# Editing a minibinder against a bacterial HIT protein

The target is a bacterial histidine triad (HIT) protein.

Target sequence: MDRLWAPWRVEYLTQPPAPGCIFCAEGDDRELLIIHRTPLARVMLNRYPYSNGHLLVSLHRHTGELGDLSGEEMQELFRAVALCREVLIRASRPDGFNIGLNLGKVAGAGVEDHLHLHVVPRWNGDSNFMSAVADTRVIPEDLLATYDRLRPFFPGREDS

Starting binder: GEDDEYEQYEYPFEGDNFTAKVELFKDPEDDKVYLILEINNHKDGDDDDYPITDEEIEKMEEAFLEIFKKAKEILKEFQ

Structure prediction before any mutation:
Amino acid sequence: MDRLWAPWRVEYLTQPPAPGCIFCAEGDDRELLIIHRTPLARVMLNRYPYSNGHLLVSLHRHTGELGDLSGEEMQELFRAVALCREVLIRASRPDGFNIGLNLGKVAGAGVEDHLHLHVVPRWNGDSNFMSAVADTRVIPEDLLATYDRLRPFFPGREDS
Amino acid sequence: GEDDEYEQYEYPFEGDNFTAKVELFKDPEDDKVYLILEINNHKDGDDDDYPITDEEIEKMEEAFLEIFKKAKEILKEFQ
């Protein structure tokens, strides 16, 4: 039984509780790790990554239900995911990606049901190794340096 | 087969620069539904220049939307 690697299945077990919805937060983009914005969506660097450059894609609008998404919202989410792939390829040359979401309710975490997609870059030789490491958190040692390194690869904001 | 605890749907597809598979499954241990897209980039020879084309984006989007429809049906069955 070979399921695809999906580290976000245990997201609520491995993150400290948060006082509100991090995907709705407003403020300074760099402090909030918002690395790119589109009209309907945002891309955030994950504060608790499973691999270097782990990105999160969500709508600005708070919704947790697939049925609530318009066609435009769905399309913009996926195009943002595709952009994340292109950015990460240029910046760090991963061999592939595991992309996905938890569609069930998040229990006990304080994060409300705000739909978000994980974009997790992956490198060769490691399907067995990555399975063994899947329970091991990457320590985010220079998260803002990672932010500053990746941000120039995103289009649309020339000096913002 | 014996003791299949998952409901699982797969949608494999590929482009010139990648292979991919979308999987939707319900985990019997936590009753949550997970959607996973795995992408393996082609890395041939000298360059890691493997951009995704607009046509490949459309194929990924179609696969994702189809799996989203199935996820909606599965979640509805558990209400």

All structures and outcomes here come from computer prediction, not measurement, and real binding may differ.

## Round 1: L24E and L35A

Problem: Binder L24 grazes target L103, while L35, on a strand paired with the target, rests against target L101 and L103. What happens with L24E and L35A?

Solution: The variant is predicted to bind more weakly, so the starting design remains the reference. A35 keeps its backbone hydrogen bond but loses side-chain contact with target L101, E24 has no lasting partner, and the binder moves. Reduced hydrophobic contact is a likely cause.

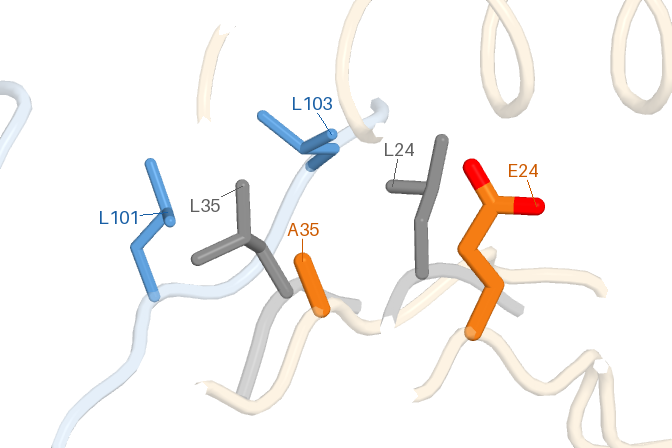
L35A and L24E near target L101 and L103, with old side chains gray, new ones orange and target residues blue. Only one of the repeated predictions is pictured each time, with dashes for its possible hydrogen bonds; the discussion ignores those that don't recur across predictions.

## Round 2: N17T, I39L and D54E

Problem: Binder loop residue N17 brushes target R85, strand residue I39 lies against target F97 and I99, and helix residue D54 has no stable partner. How do N17T, I39L and D54E fare?

Solution: This design is predicted to bind more tightly and becomes the reference. T17 hydrogen-bonds to target R85, L39 trades target I99 for R85, and the longer E54 forms a salt bridge with target R79. Any of these could contribute.

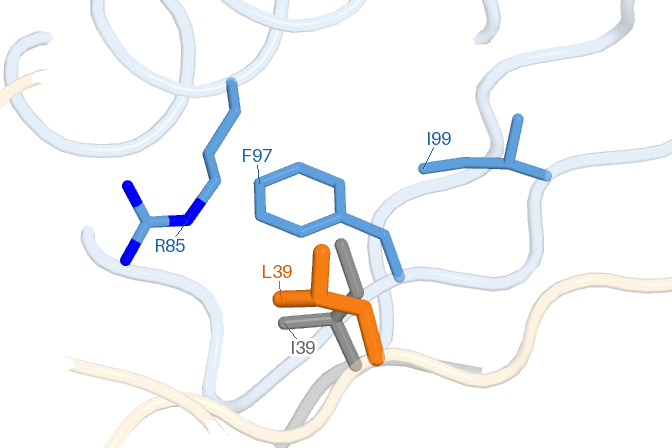
I39L with target R85, F97 and I99.

## Round 3: L24F, K26R and Y50W

Problem: Binder L24 skims target L4 and L103, K26 makes no regular contact, and loop residue Y50 has a backbone hydrogen bond to target R85. What follows from L24F, K26R and Y50W?

Solution: Predicted binding is much weaker. W50 loses that bond and only grazes target I89, while F24 and R26 find no partner. Bulkier rings may fit poorly, but no edit is isolated.

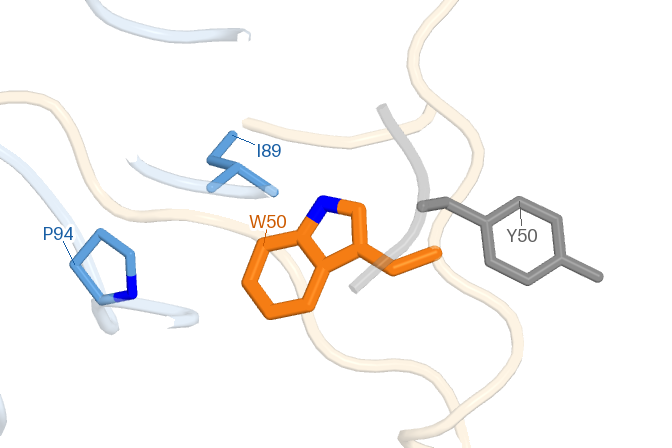
Y50W near target I89 and P94, with the old binder overlaid on the new pose.

## Round 4: E54M

Problem: Binder E54 pairs with target R79. What does the uncharged side chain of E54M do?

Solution: The variant is predicted to bind far more weakly, and its position on the target becomes uncertain. Methionine cannot form the salt bridge. Yet the starting D54 managed without one, so negative charge itself may matter here.

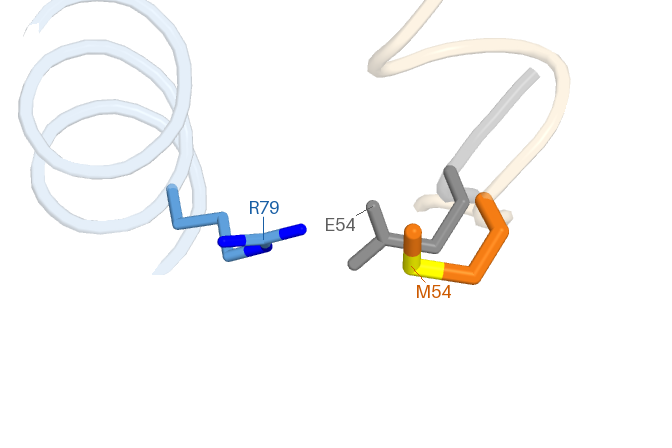
E54M near target R79, with the variant overlaid on the earlier design's pose.

## Round 5: L37M

Problem: Binder strand residue L37 meets target I99 through both backbone and side chain. How does L37M compare?

Solution: Tighter binding is predicted, and M37 joins the reference. It keeps the same contacts, while binder T17 adds a backbone hydrogen bond to target R85 and binder K32 bonds to target Y12. Flexible, unbranched methionine may let the strand settle better.

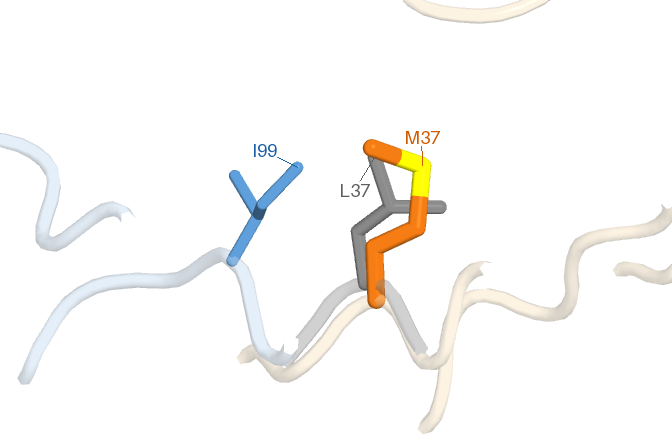
L37M with target I99.

## Round 6: Y50E and E61A

Problem: Binder Y50 bonds to target R85 through its backbone and leans on target I89. Binder helix residue E61 lies against target M74, Q75 and F78. What comes of Y50E and E61A?

Solution: The variant is predicted to bind about as tightly, and the reference stays. E50 retains the backbone bond, A61 touches only target F78, and binder F64 gains target I99. The lost contacts seem dispensable or compensated.

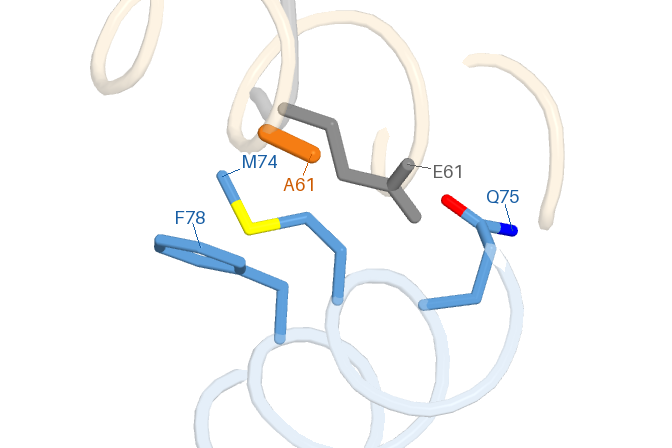
E61A with target M74, Q75 and F78.

## Round 7: Y50D

Problem: Binder Y50 contacts target R85 and I89. What does Y50D do alone?

Solution: Predicted binding hardly changes, so the edit is not kept. D50 only brushes target R85, suggesting that neither the ring nor the backbone bond is essential.

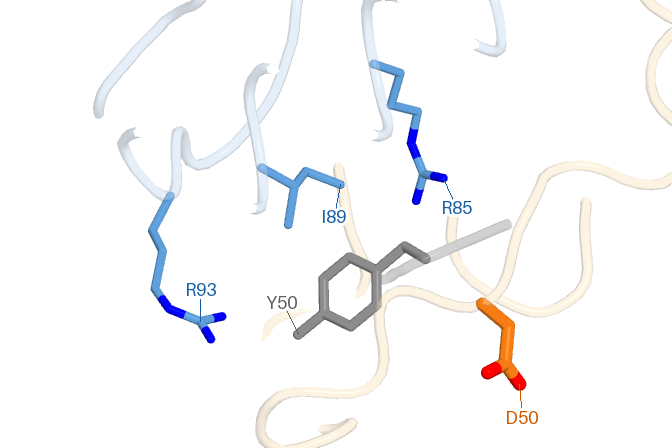
Y50D near target R85, I89 and R93.

## Round 8: E54K

Problem: Binder E54 forms a salt bridge with target R79. What happens when E54K reverses its charge?

Solution: This design is predicted to bind much more weakly. K54 finds no lasting partner, and binder E61 and F68 lose target Q75 and G67, respectively. As with methionine, losing the negative charge is the likely cause, and lysine may also repel the arginine.

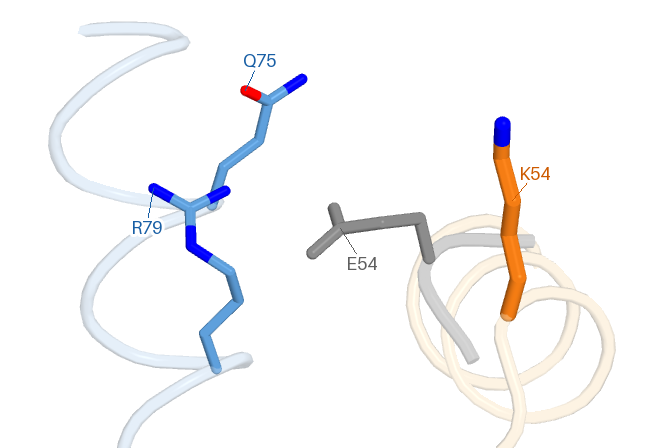
E54K near target Q75 and R79.

## Round 9: I36Y, N41L and I52M

Problem: Binder I36 touches target A6 and W8. Binder N41 hydrogen-bonds to target R85, P94 and D95, and I52 contacts target A82, R85 and E86. What do I36Y, N41L and I52M bring?

Solution: Far weaker binding is predicted, and the binder repositions. Y36 reaches target W5, W8 and N98, while M52 keeps only target R85. L41 gains hydrophobic contacts but loses the bonds to target R85 and P94, and binder T17 also releases that arginine. Breaking this polar network may outweigh the new packing.

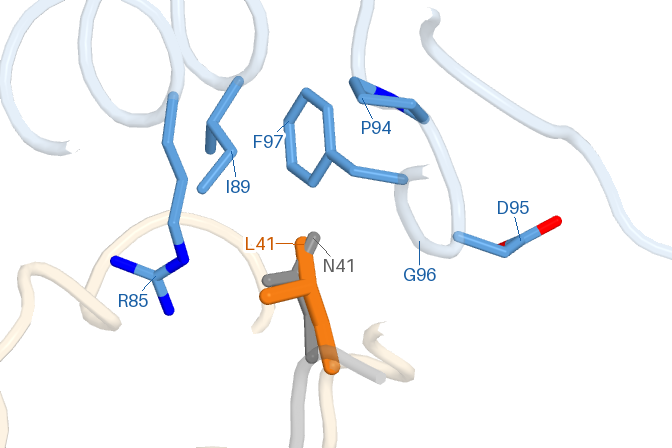
N41L with target R85, I89, P94, D95, G96 and F97.

## Round 10: L35Y, L39Y and L75F

Problem: Binder L35 sits against target L101 and L103, L39 against target R85 and F97, and L75 has no regular partner. What is the effect of L35Y, L39Y and L75F?

Solution: The variant is predicted to bind far more weakly. Y35 keeps its partners and F75 gains none, but Y39 loses its side-chain contact with target F97 and its backbone bond to target R122. The binder moves, and its T17 lets go of target R85. The rings may crowd the paired strands.

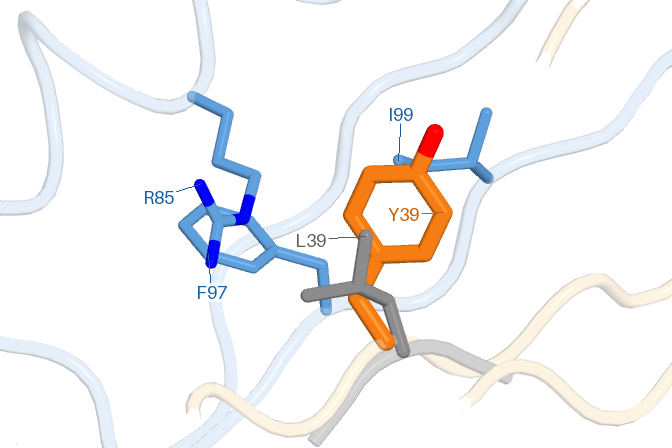
L39Y with target R85, F97 and I99.

## Round 11: I36Y, N41L and F68E

Problem: Binder I36 touches target A6 and W8, N41 bonds to target R85, P94 and D95, and helix residue F68 covers target L66, G67 and L103. How do I36Y, N41L and F68E fare?

Solution: Predicted binding weakens sharply. Y36 touches only target W8, L41 loses the asparagine's hydrogen bonds, and E68 brings negative charge close to target E65. Repulsion may contribute, although the pair shared with round 9 is also suspect.

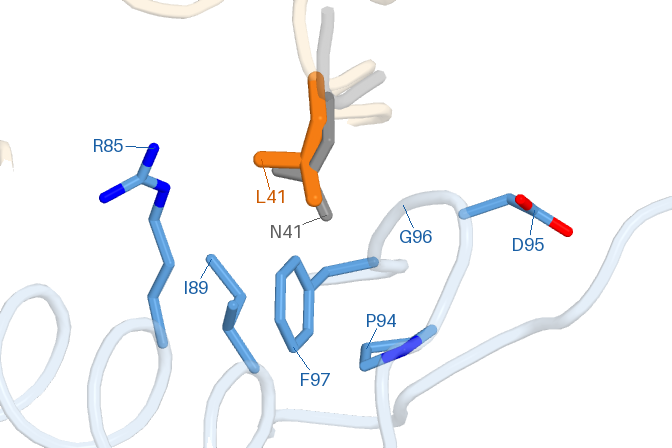
N41L with target R85, I89, P94, D95, G96 and F97.

## Round 12: F18E, D47N and E61D

Problem: Binder strand residue F18 rests on target R85, loop residue D47 grazes target R93, and E61 meets target M74, Q75 and F78. What results from F18E, D47N and E61D?

Solution: The design is predicted to bind much more weakly. E18 has no stable partner, N47 touches target D95, and D61 now pairs with target R85 as the binder changes position. Losing the F18 ring may unsettle neighboring T17, whose bonds to that arginine disappear.

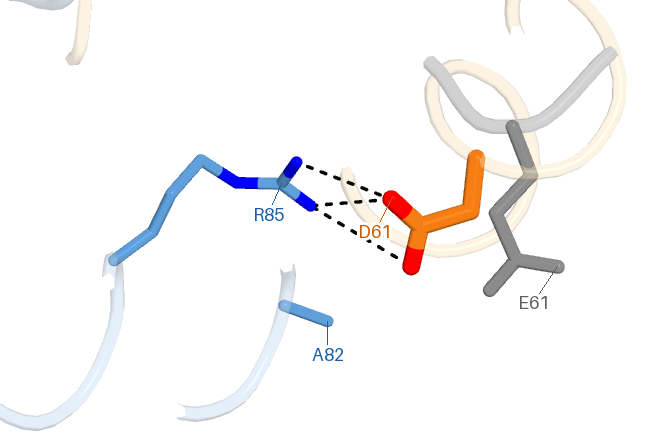
E61D near target A82 and R85, with the old binder overlaid on the new pose.

## Round 13: N40Q

Problem: Binder strand residue N40 hydrogen-bonds to target R122. What does the longer amide of N40Q do?

Solution: Binding is predicted to stay about the same, and the reference stands. Q40 bonds to the backbone of target D95 instead, and binder L39 loses its bond to target R122. One polar contact may substitute for another here.

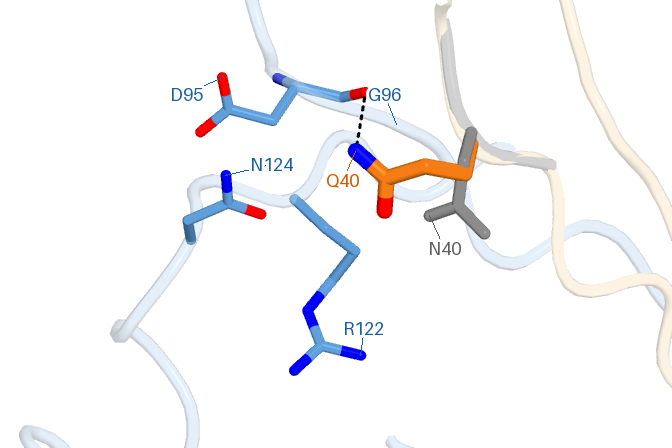
N40Q with target D95, G96, R122 and N124.

## Round 14: P51S, E54F and M60A

Problem: Binder P51 skims target E86, E54 pairs with target R79, and M60 lies against target F78. What happens with P51S, E54F and M60A?

Solution: Much weaker binding is predicted, with no reliable placement on the target. Removing the charge at position 54 could suffice, as round 4 suggests, so the other edits cannot be judged.

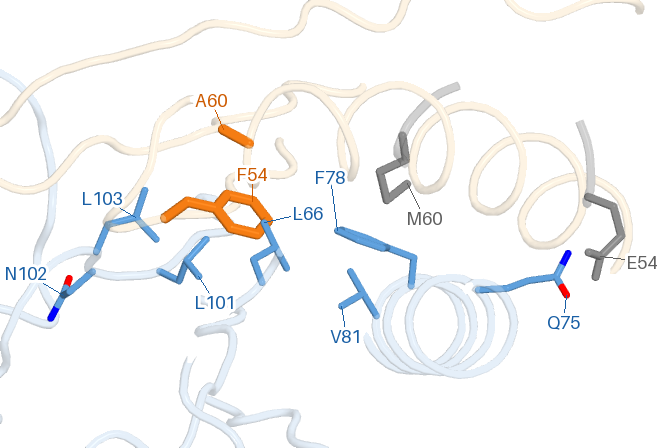
E54F and M60A near target Q75, F78 and V81, with the variant overlaid on the earlier design's pose.

## Round 15: D31G and I52M

Problem: Binder D31 makes no lasting contact, while loop residue I52 meets target A82, R85 and E86. How do D31G and I52M compare?

Solution: The pair is predicted to bind more tightly and enters the reference. G31 has no partner and M52 touches only target A82, so their own contacts do not explain the gain. A subtle reseating may help, since binder K32, M60 and F64 gain target N102, V81 and L117, respectively.

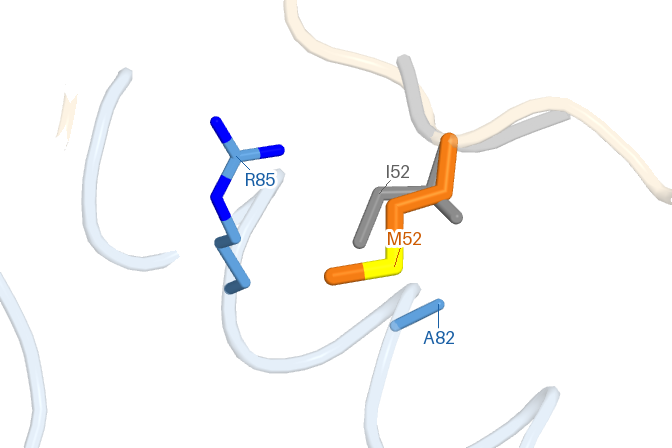
I52M with target A82 and R85.

## Round 16: F25Y and Y50F

Problem: Binder F25 has no regular partner, and Y50 contacts target R85 and I89. What do F25Y and Y50F change?

Solution: The variant is predicted to bind about equally well and is not kept. Y25 gains no partner, while F50 adds target E86 and R90. As in rounds 6 and 7, contacts at position 50 seem to matter little.

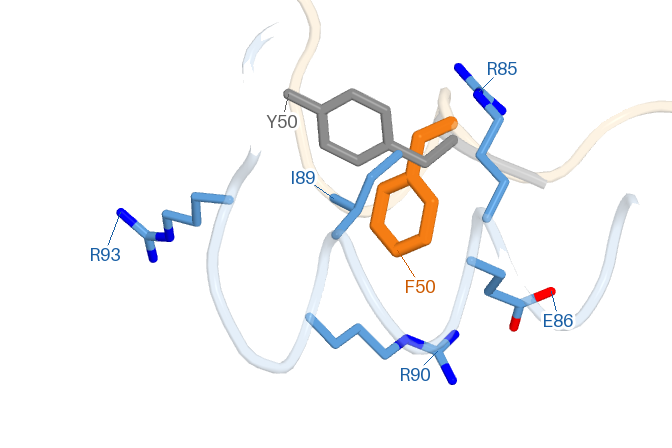
Y50F with target R85, E86, I89, R90 and R93.

## What this target wants from a binder

The best design comes from round 15 and carries N17T, D31G, L37M, I39L, I52M and D54E. It is predicted to bind far more tightly than the starting binder.

Final binder: GEDDEYEQYEYPFEGDTFTAKVELFKDPEDGKVYLIMELNNHKDGDDDDYPMTEEEIEKMEEAFLEIFKKAKEILKEFQ

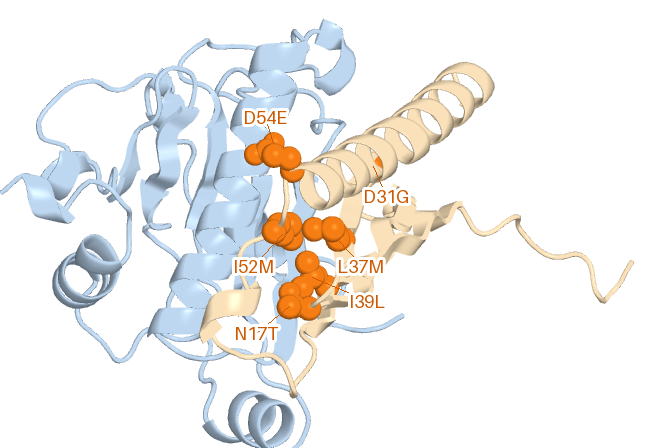
The final complex, with the target pale blue, the binder pale orange and side chains that differ from the start as orange spheres.

The predictions favor a binder strand whose residues 33, 35, 37, 39 and 41 pair with the target backbone from L103 to D95. Flexible or leucine-sized hydrophobic side chains suit this strand, with methionine preferred at 37 and leucine retained at 35 and 39. On the binder helix, I57, M60, F64, L65 and F68 cover a largely hydrophobic target surface that includes L66, M74, F78 and L103.

Target arginines supply the polar anchors. The clearest preference is for an acid at binder position 54, where glutamate reaches target R79. Target R85 is held by hydrogen bonds from binder T17 and N41 and by the ring of F18. Binder positions 40 and 50 appear more tolerant.

The predictions argue most directly against a hydrophobic or positive residue at binder position 54. They also caution against alanine at 35, tyrosines at 35, 36 and 39, leucine at 41, tryptophan at 50 and acids at 18 or 68, though each of these appears only alongside other edits.